# Mutating a nanobody against a Brucella cupin domain-containing protein

Target, a cupin domain-containing protein from Brucella: MTDMELQIGGVIEAPGFRGTVLGCLEAGAVVIEAEINGEIEAHVSHNTEVAVLLSGCMRVVMQGEERLFRVGEFVIIPKGVEHAVVAEIPSRLLLIGAMD

Starting nanobody (both chains numbered sequentially): QVQLVESGGGLVQAGGSLRLSCAASGRTISKYAIGWFRQAPGKEREIVGAISSSGGIKYYADSVRGRVTISRDYAQNTVYLQMNSLKPEDTAVYYCAAADGRSFFSYRRGAYILYWGQGTQVTVSS

In silico complex, binder last:
Amino acid sequence: MTDMELQIGGVIEAPGFRGTVLGCLEAGAVVIEAEINGEIEAHVSHNTEVAVLLSGCMRVVMQGEERLFRVGEFVIIPKGVEHAVVAEIPSRLLLIGAMD
Amino acid sequence: QVQLVESGGGLVQAGGSLRLSCAASGRTISKYAIGWFRQAPGKEREIVGAISSSGGIKYYADSVRGRVTISRDYAQNTVYLQMNSLKPEDTAVYYCAAADGRSFFSYRRGAYILYWGQGTQVTVSS
Repeated sequence: MTDMELQIGGVIEAPGFRGTVLGCLEAGAVVIEAEINGEIEAHVSHNTEVAVLLSGCMRVVMQGEERLFRVGEFVIIPKGVEHAVVAEIPSRLLLIGAMD
Repeated sequence: QVQLVESGGGLVQAGGSLRLSCAASGRTISKYAIGWFRQAPGKEREIVGAISSSGGIKYYADSVRGRVTISRDYAQNTVYLQMNSLKPEDTAVYYCAAADGRSFFSYRRGAYILYWGQGTQVTVSS
């Protein structure tokens, strides 16, 4: 029986999002370098995620608030919290989260 | 129960292309994430890529990135694996599998496979 496991170097694609798996940490956490552009629809994270903006800019809509993020800033998206992201210019971010 | 059937395998020359299909007989697979796996002789089965139940999230293993595309057609109840720029090392039996869950990337690592297809042989000659 084979589990579906993310591999270092593997690529995740979704509308407005392209991520490359850079590493796997304990407890199933994954480190991803992502390129984002345009709108990433509202969705719920099933694990706490940290997103660090590496280039560009992004707006995050979460818990009734919209926040603009600049390079070097980060957001912690708590488990179970609905959020949406808009990158008005091509942007890169580092994502860290458990995938359980 | 869901029975998965792969098709589209065969012999192809290096540099060529093939499109594999994964169809379910008699039942919709729209609620499952679908993965493609392959197993070459003497090697362990490895993931090639996957597509979420919604079709909105896709994953490609490093060994095939840039050369494969996964898509699904809900009207035909089928998931496709388009393979381009094929190499002899792509020779393997290819399997599709349906996972327990809507999307194996959004909230669970290692979702368990509920159903496996029988496999289709892909042979890439040099």

All structures and binding effects here were computed rather than measured, so they could be mistaken.

## Trial 1

With glutamate in place of the binder's Lys58 (CDR2) and asparagine in place of Tyr112 (CDR3), the predicted verdict was severe impairment. Lys58 had made a backbone-to-backbone hydrogen bond with target Glu13, while Tyr112 had no lasting contact. The variant could not be placed reliably, so the cause was unclear. The starting design remained the running best.

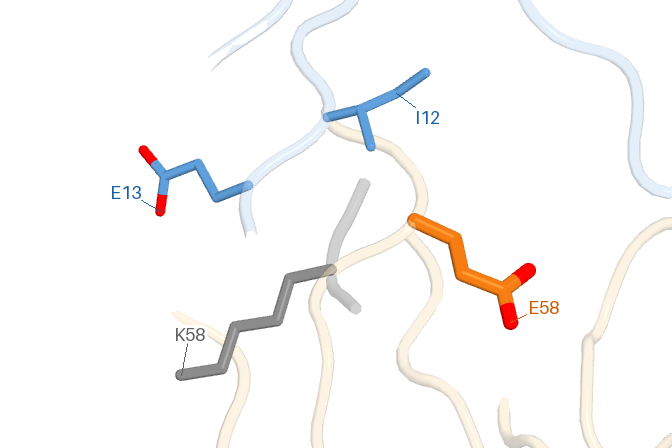
Glutamate in place of Lys58, overlaid on the earlier pose near Ile12 and Glu13, with the old side chain gray, the new orange and target residues blue. In every panel, a dashed line is a polar contact in that particular model; the text goes by what most predictions agree on, which may be fewer bonds.

## Trial 2

Aspartate in place of Gly56 (CDR2) seemed favorable to predicted binding. Glycine had only grazed target Glu13, Ala14 and Pro15, whereas aspartate rested against Pro15. The added side chain may have helped, although the binder's Arg109 lost its salt bridge to target Glu5. This variant became the running best.

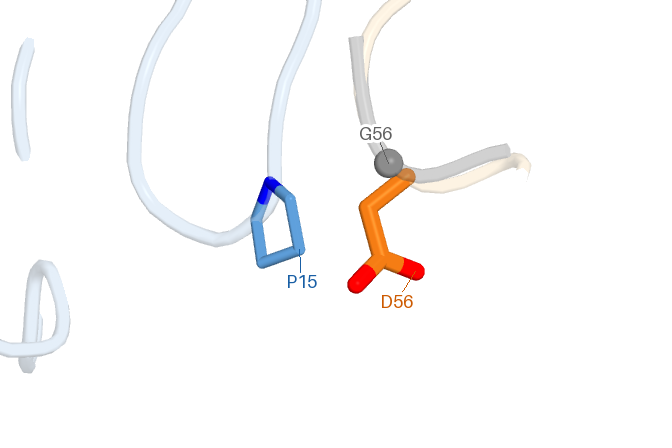
Aspartate in place of Gly56, with target Pro15.

## Trial 3

Bearing asparagine in place of Ala111 (CDR3), the binder had about the same predicted strength. Alanine's backbone hydrogen bond with target Met4 disappeared, as did the contact between binder Trp116 and target Thr2. Neither apparently mattered much at this stage. Alanine stayed.

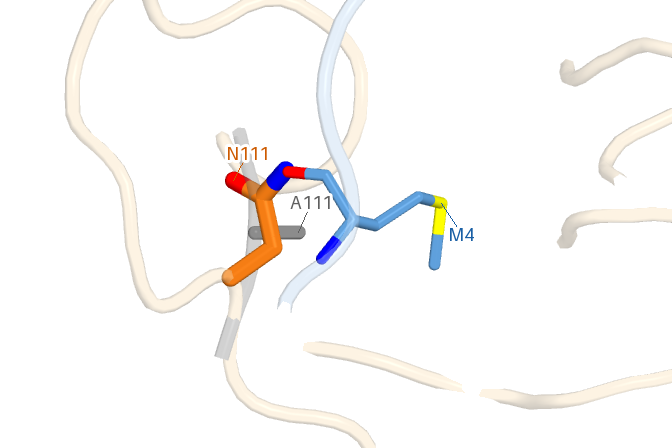
Asparagine in place of Ala111, with target Met4.

## Trial 4

When valine went in place of Tyr59 (CDR2), predicted affinity fell. Tyrosine had lain against target Leu6 and Gly10 and hydrogen-bonded to the backbone of Gln7. Valine touched Leu6 and Ile12 but had no hydroxyl to supply that bond, a likely reason for the decline. Binder Ile47 also lost contact with target Gln7. Tyrosine was retained.

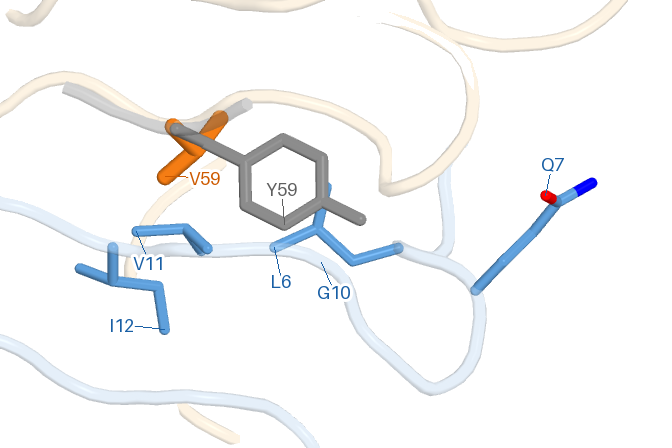
Valine in place of Tyr59, with target Leu6, Gln7, Gly10, Val11 and Ile12.

## Trial 5

With leucine in place of Ile57 (CDR2), modelled binding resembled that of the running best. Both isomers merely brushed target Ile12, Glu13 and Ala14, so the position of the branch probably mattered little. Binder Trp116 lost contact with target Thr2. The mutation was dropped.

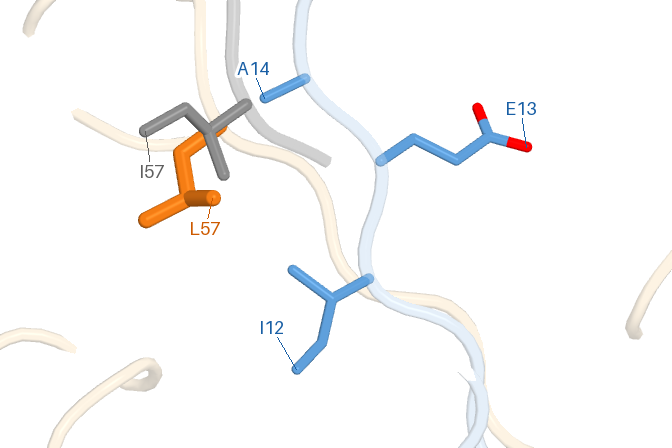
Leucine in place of Ile57, with target Ile12, Glu13 and Ala14.

## Trial 6

The variant with asparagine in place of Lys58 and threonine in place of Tyr107 (CDR3) was predicted to bind far less tightly than the running best. Lys58 had bonded to target Glu13 through the backbone, and Tyr107 had leaned on target Val30. No trustworthy pose emerged to explain the result, and neither mutation was kept.

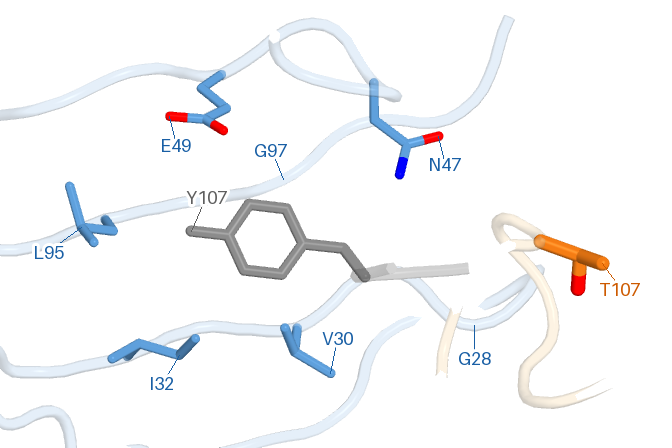
Threonine in place of Tyr107, overlaid on the earlier pose near target Val30, Ile32, Asn47 and Glu49.

## Trial 7

With asparagine in place of Arg109 (CDR3), the predicted verdict was essentially no change. Arginine, already without its salt bridge, only skimmed target Asp3, and asparagine made no consistent contact. There was probably little to lose. Arginine stayed.

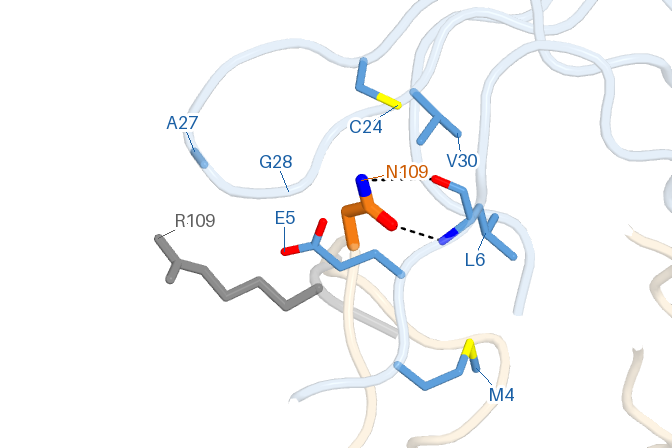
Asparagine in place of Arg109, with target Met4, Glu5, Leu6 and Cys24.

## Trial 8

Alanine in place of Lys58, together with glycine in place of Tyr107, seemed inconsequential for predicted binding. Alanine preserved the bond to target Glu13, which used only main-chain atoms. Glycine gave up target Val30 for faint contacts with Gly28, Ala98 and Met99. Neither original side chain looked essential, which left trial 6 unexplained. The running best stood.

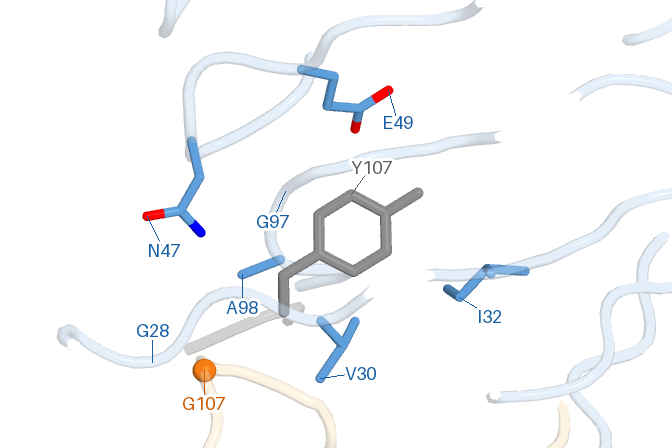
Glycine in place of Tyr107, with target Gly28, Val30 and Ala98.

## Trial 9

Bearing leucine in place of Gly110 and valine in place of Ile113, both in CDR3, the binder was predicted to bind more strongly. Glycine had no stable contact in the running best, but leucine nestled against target Met4, Glu5 and Leu6 and made a backbone hydrogen bond with Met4. Valine kept isoleucine's contact with target Thr2 and added Met4. Better hydrophobic coverage plausibly helped, though the two contributions could not be separated. Both were carried forward.

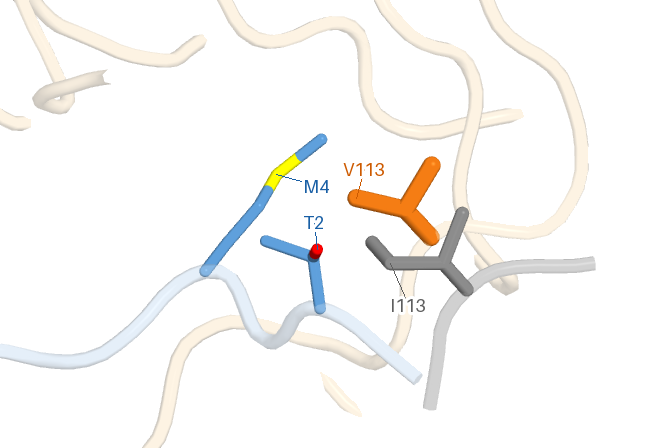
Valine in place of Ile113, with target Thr2 and Met4.

## Trial 10

When glycine went in place of Ala33 (CDR1) and isoleucine in place of Asp56, predicted affinity dropped. Alanine's faint contact with target Met4 vanished, and binder Ile47 lost Met4 too. Isoleucine still met target Pro15, as aspartate had. Poorer enclosure of Met4 was one possible cause. Both mutations were discarded.

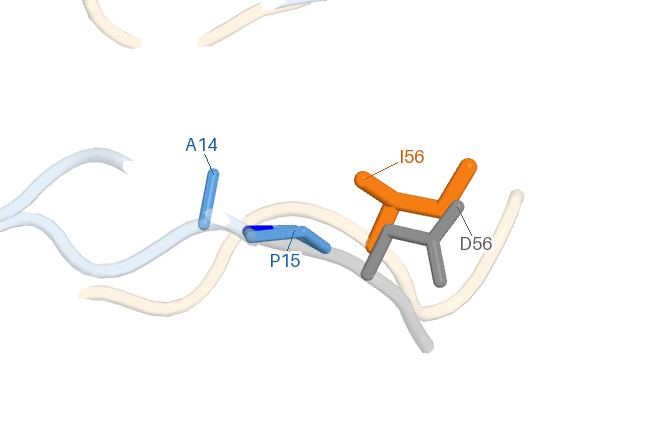
Isoleucine in place of Asp56, with target Ala14 and Pro15.

## Trial 11

With tyrosine in place of Phe105 and histidine in place of Tyr107, both in CDR3, modelled binding roughly matched that of the running best. Phe105 had only grazed target His46, while the new tyrosine contacted Ile12, Phe17 and His43 and hydrogen-bonded to His43. Position 107 traded light contacts with target Leu6, Ile12 and Ile32 for firmer ones with Asn47 and Met99.

Binder Ser106 also reached target Glu49, and binder Arg108 gained contact with target Cys24 and a salt bridge to Glu5. The contacts did not explain why all this brought no benefit. The pair was not kept.

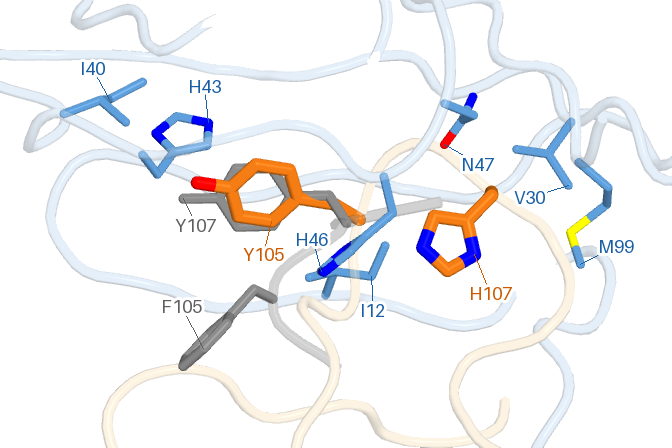
Histidine in place of Tyr107 and tyrosine in place of Phe105 near target Ile12, His43, Asn47 and Met99, with the old binder overlaid on the new pose.

## Trial 12

The variant with glycine in place of Ser106 and arginine in place of Val113 was predicted to bind less tightly. Serine had no persistent contact, and glycine just brushed target Leu6. Arginine lost valine's hold on target Thr2 and Met4, perhaps being too long and polar for that spot.

The binder shifted: its Ala61 and Asp62 engaged target Gln7, but its Ala111 lost the backbone bond to Met4 and its Trp116 left Thr2. The running best was unchanged.

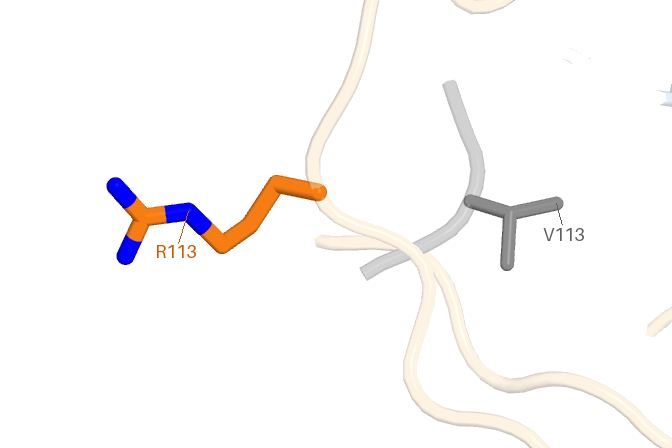
Arginine in place of Val113, with the old binder overlaid on the new pose and no target residue near enough to draw.

## Trial 13

With arginine in place of Gly35 (CDR1) and glutamine in place of Asp56, the predicted verdict was impairment. Arginine, like glycine, hardly reached target Met4, and glutamine kept the contact with target Pro15. However, binder Val113 lost Met4, and binder Ala111 lost its backbone bond to it. Disturbance around that methionine may again have been responsible. Neither mutation was adopted.

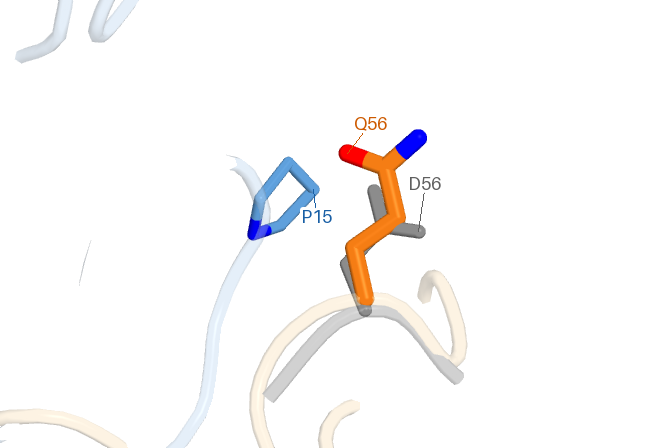
Glutamine in place of Asp56, with target Pro15.

## Trial 14

Tryptophan in place of Phe104 (CDR3), combined with histidine in place of Tyr107, seemed favorable to predicted binding. Phenylalanine had no regular contact, and tryptophan only skimmed target Leu6 and Ile12. Histidine exchanged tyrosine's light hydrophobic contacts for target Asn47. Binder Phe105 now met target Phe17, and binder Ser106 lay against target Glu49 and hydrogen-bonded to it.

The loop may have settled into a better fit. The same histidine had brought no net gain with a different partner in trial 11, so the credit belonged to the pair, which entered the running best.

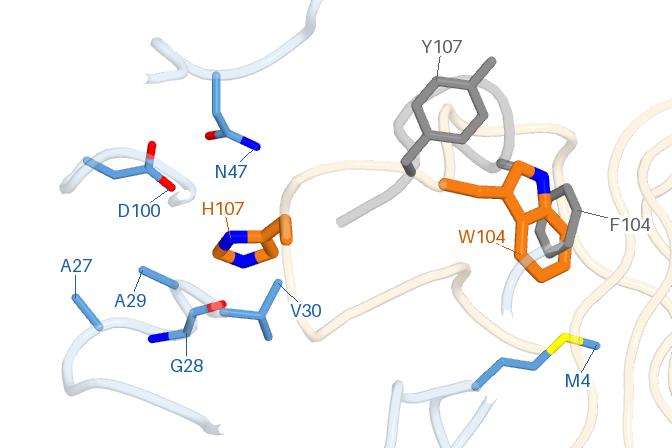
Histidine in place of Tyr107 and tryptophan in place of Phe104 near target Met4, Val30 and Asn47, with the old binder overlaid on the new pose.

## Trial 15

Bearing tryptophan in place of Tyr59 and leucine in place of Ser103 (CDR3), the binder was predicted to bind much less strongly. Tryptophan contacted target Leu6, Gln7 and Gly10 but lost Val11 and, like valine earlier, the hydrogen bond to Gln7. Leucine gave up serine's contact with target His46 and only grazed Leu6.

Binder Leu110, Ala111 and Tyr112 also lost packing against target Leu6, Met4 and Asp3, respectively. The result fitted a need for tyrosine at 59, though either mutation could have contributed. Both were dropped.

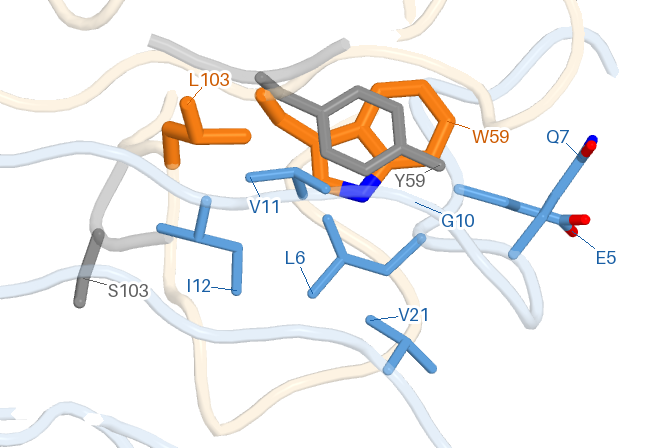
Tryptophan in place of Tyr59 and leucine in place of Ser103, with target Leu6, Gln7, Gly10 and Val11.

## Trial 16

When tyrosine went in place of both His107 and Val113, predicted affinity fell sharply. Position 107 left target Asn47 and only brushed Glu5 and Ile12. Position 113 lost its contacts with target Thr2 and Met4, including a backbone bond to Thr2.

The pose moved, with binder Phe37 and Ile47 sliding from target Met4 to Glu5, and binder Arg108 meeting Met4 as binder Ala99 left it. As in trial 12, bulk at 113 was a plausible but unisolated cause. The running best held.

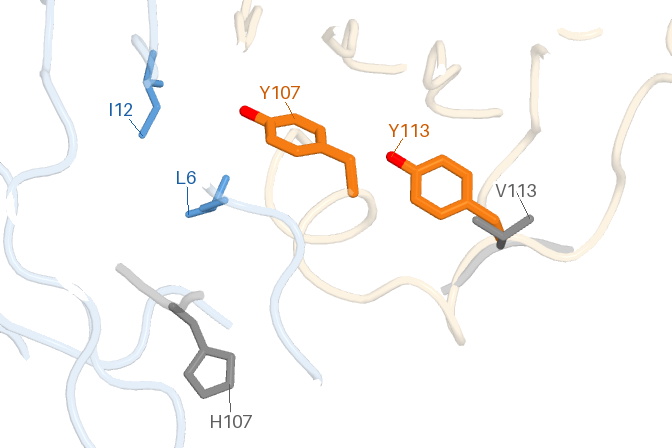
Tyrosine in place of His107 and Val113 near target Leu6 and Ile12, with the old binder overlaid on the new pose.

## Trial 17

With serine in place of both Ala33 and Leu110, modelled binding trailed that of the running best. Position 33 lost its faint touch on target Met4. Ser110 contacted target Asp3, giving up leucine's backbone bond to Met4 and its packing along Met4, Glu5 and Leu6.

Binder Trp104 gained target Met4, but binder Ala99 lost it, and binder Ser106 let go of target Glu49. Serine was probably too small and polar to stand in for leucine, though position 33 may have shared the blame. Neither mutation was kept.

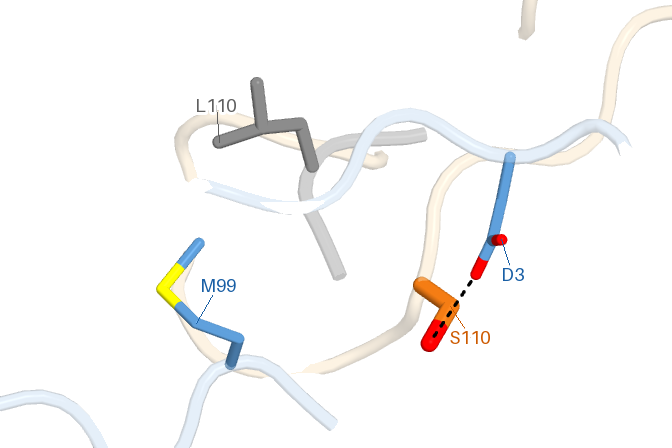
Serine in place of Leu110 near target Asp3 and Met99, with the old binder overlaid on the new pose.

## The overall best and what the predictions favored

The best design came from trial 14: QVQLVESGGGLVQAGGSLRLSCAASGRTISKYAIGWFRQAPGKEREIVGAISSSGDIKYYADSVRGRVTISRDYAQNTVYLQMNSLKPEDTAVYYCAAADGRSWFSHRRLAYVLYWGQGTQVTVSS

It carried Asp56, Trp104, His107, Leu110 and Val113. It was predicted to bind far better than the starting nanobody, with moderate confidence in the interface.

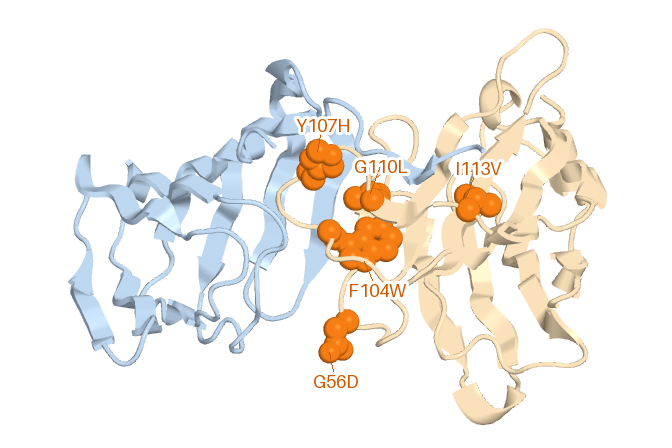
The final complex, with the target pale blue, the binder pale orange and side chains differing from the start as orange spheres.

Above all, the predictions favored enclosing target Met4 with hydrophobic side chains: binder Phe37, Ile47, Ala99, Leu110, Ala111 and Val113. Backbone bonds from binder positions 110, 111 and 113 held the target's N-terminal segment. Leucine suited 110, and a compact aliphatic residue suited 113.

Along target residues 6 to 15, they favored tyrosine at binder position 59, backed by hydrogen bonds from binder Lys58, Tyr60 and Arg65 to the target's main chain. Aspartate suited 56, although contact with Pro15 alone did not explain why.

CDR3 was favored with tryptophan at 104 and histidine at 107 together. Its Phe105 met target Phe17, Ser106 bonded to Glu49, and Arg108 lay along Leu6, Cys24, Gly28 and Val30. Its Arg109 formed salt bridges with target Asp3 and Glu5, though that arginine had been dispensable earlier.

On these predictions, the things to avoid were replacing Tyr59 and, on evidence from paired mutations only, bulk at 113, serine at 110, glutamate or asparagine at 58, and changes that loosened the enclosure of target Met4.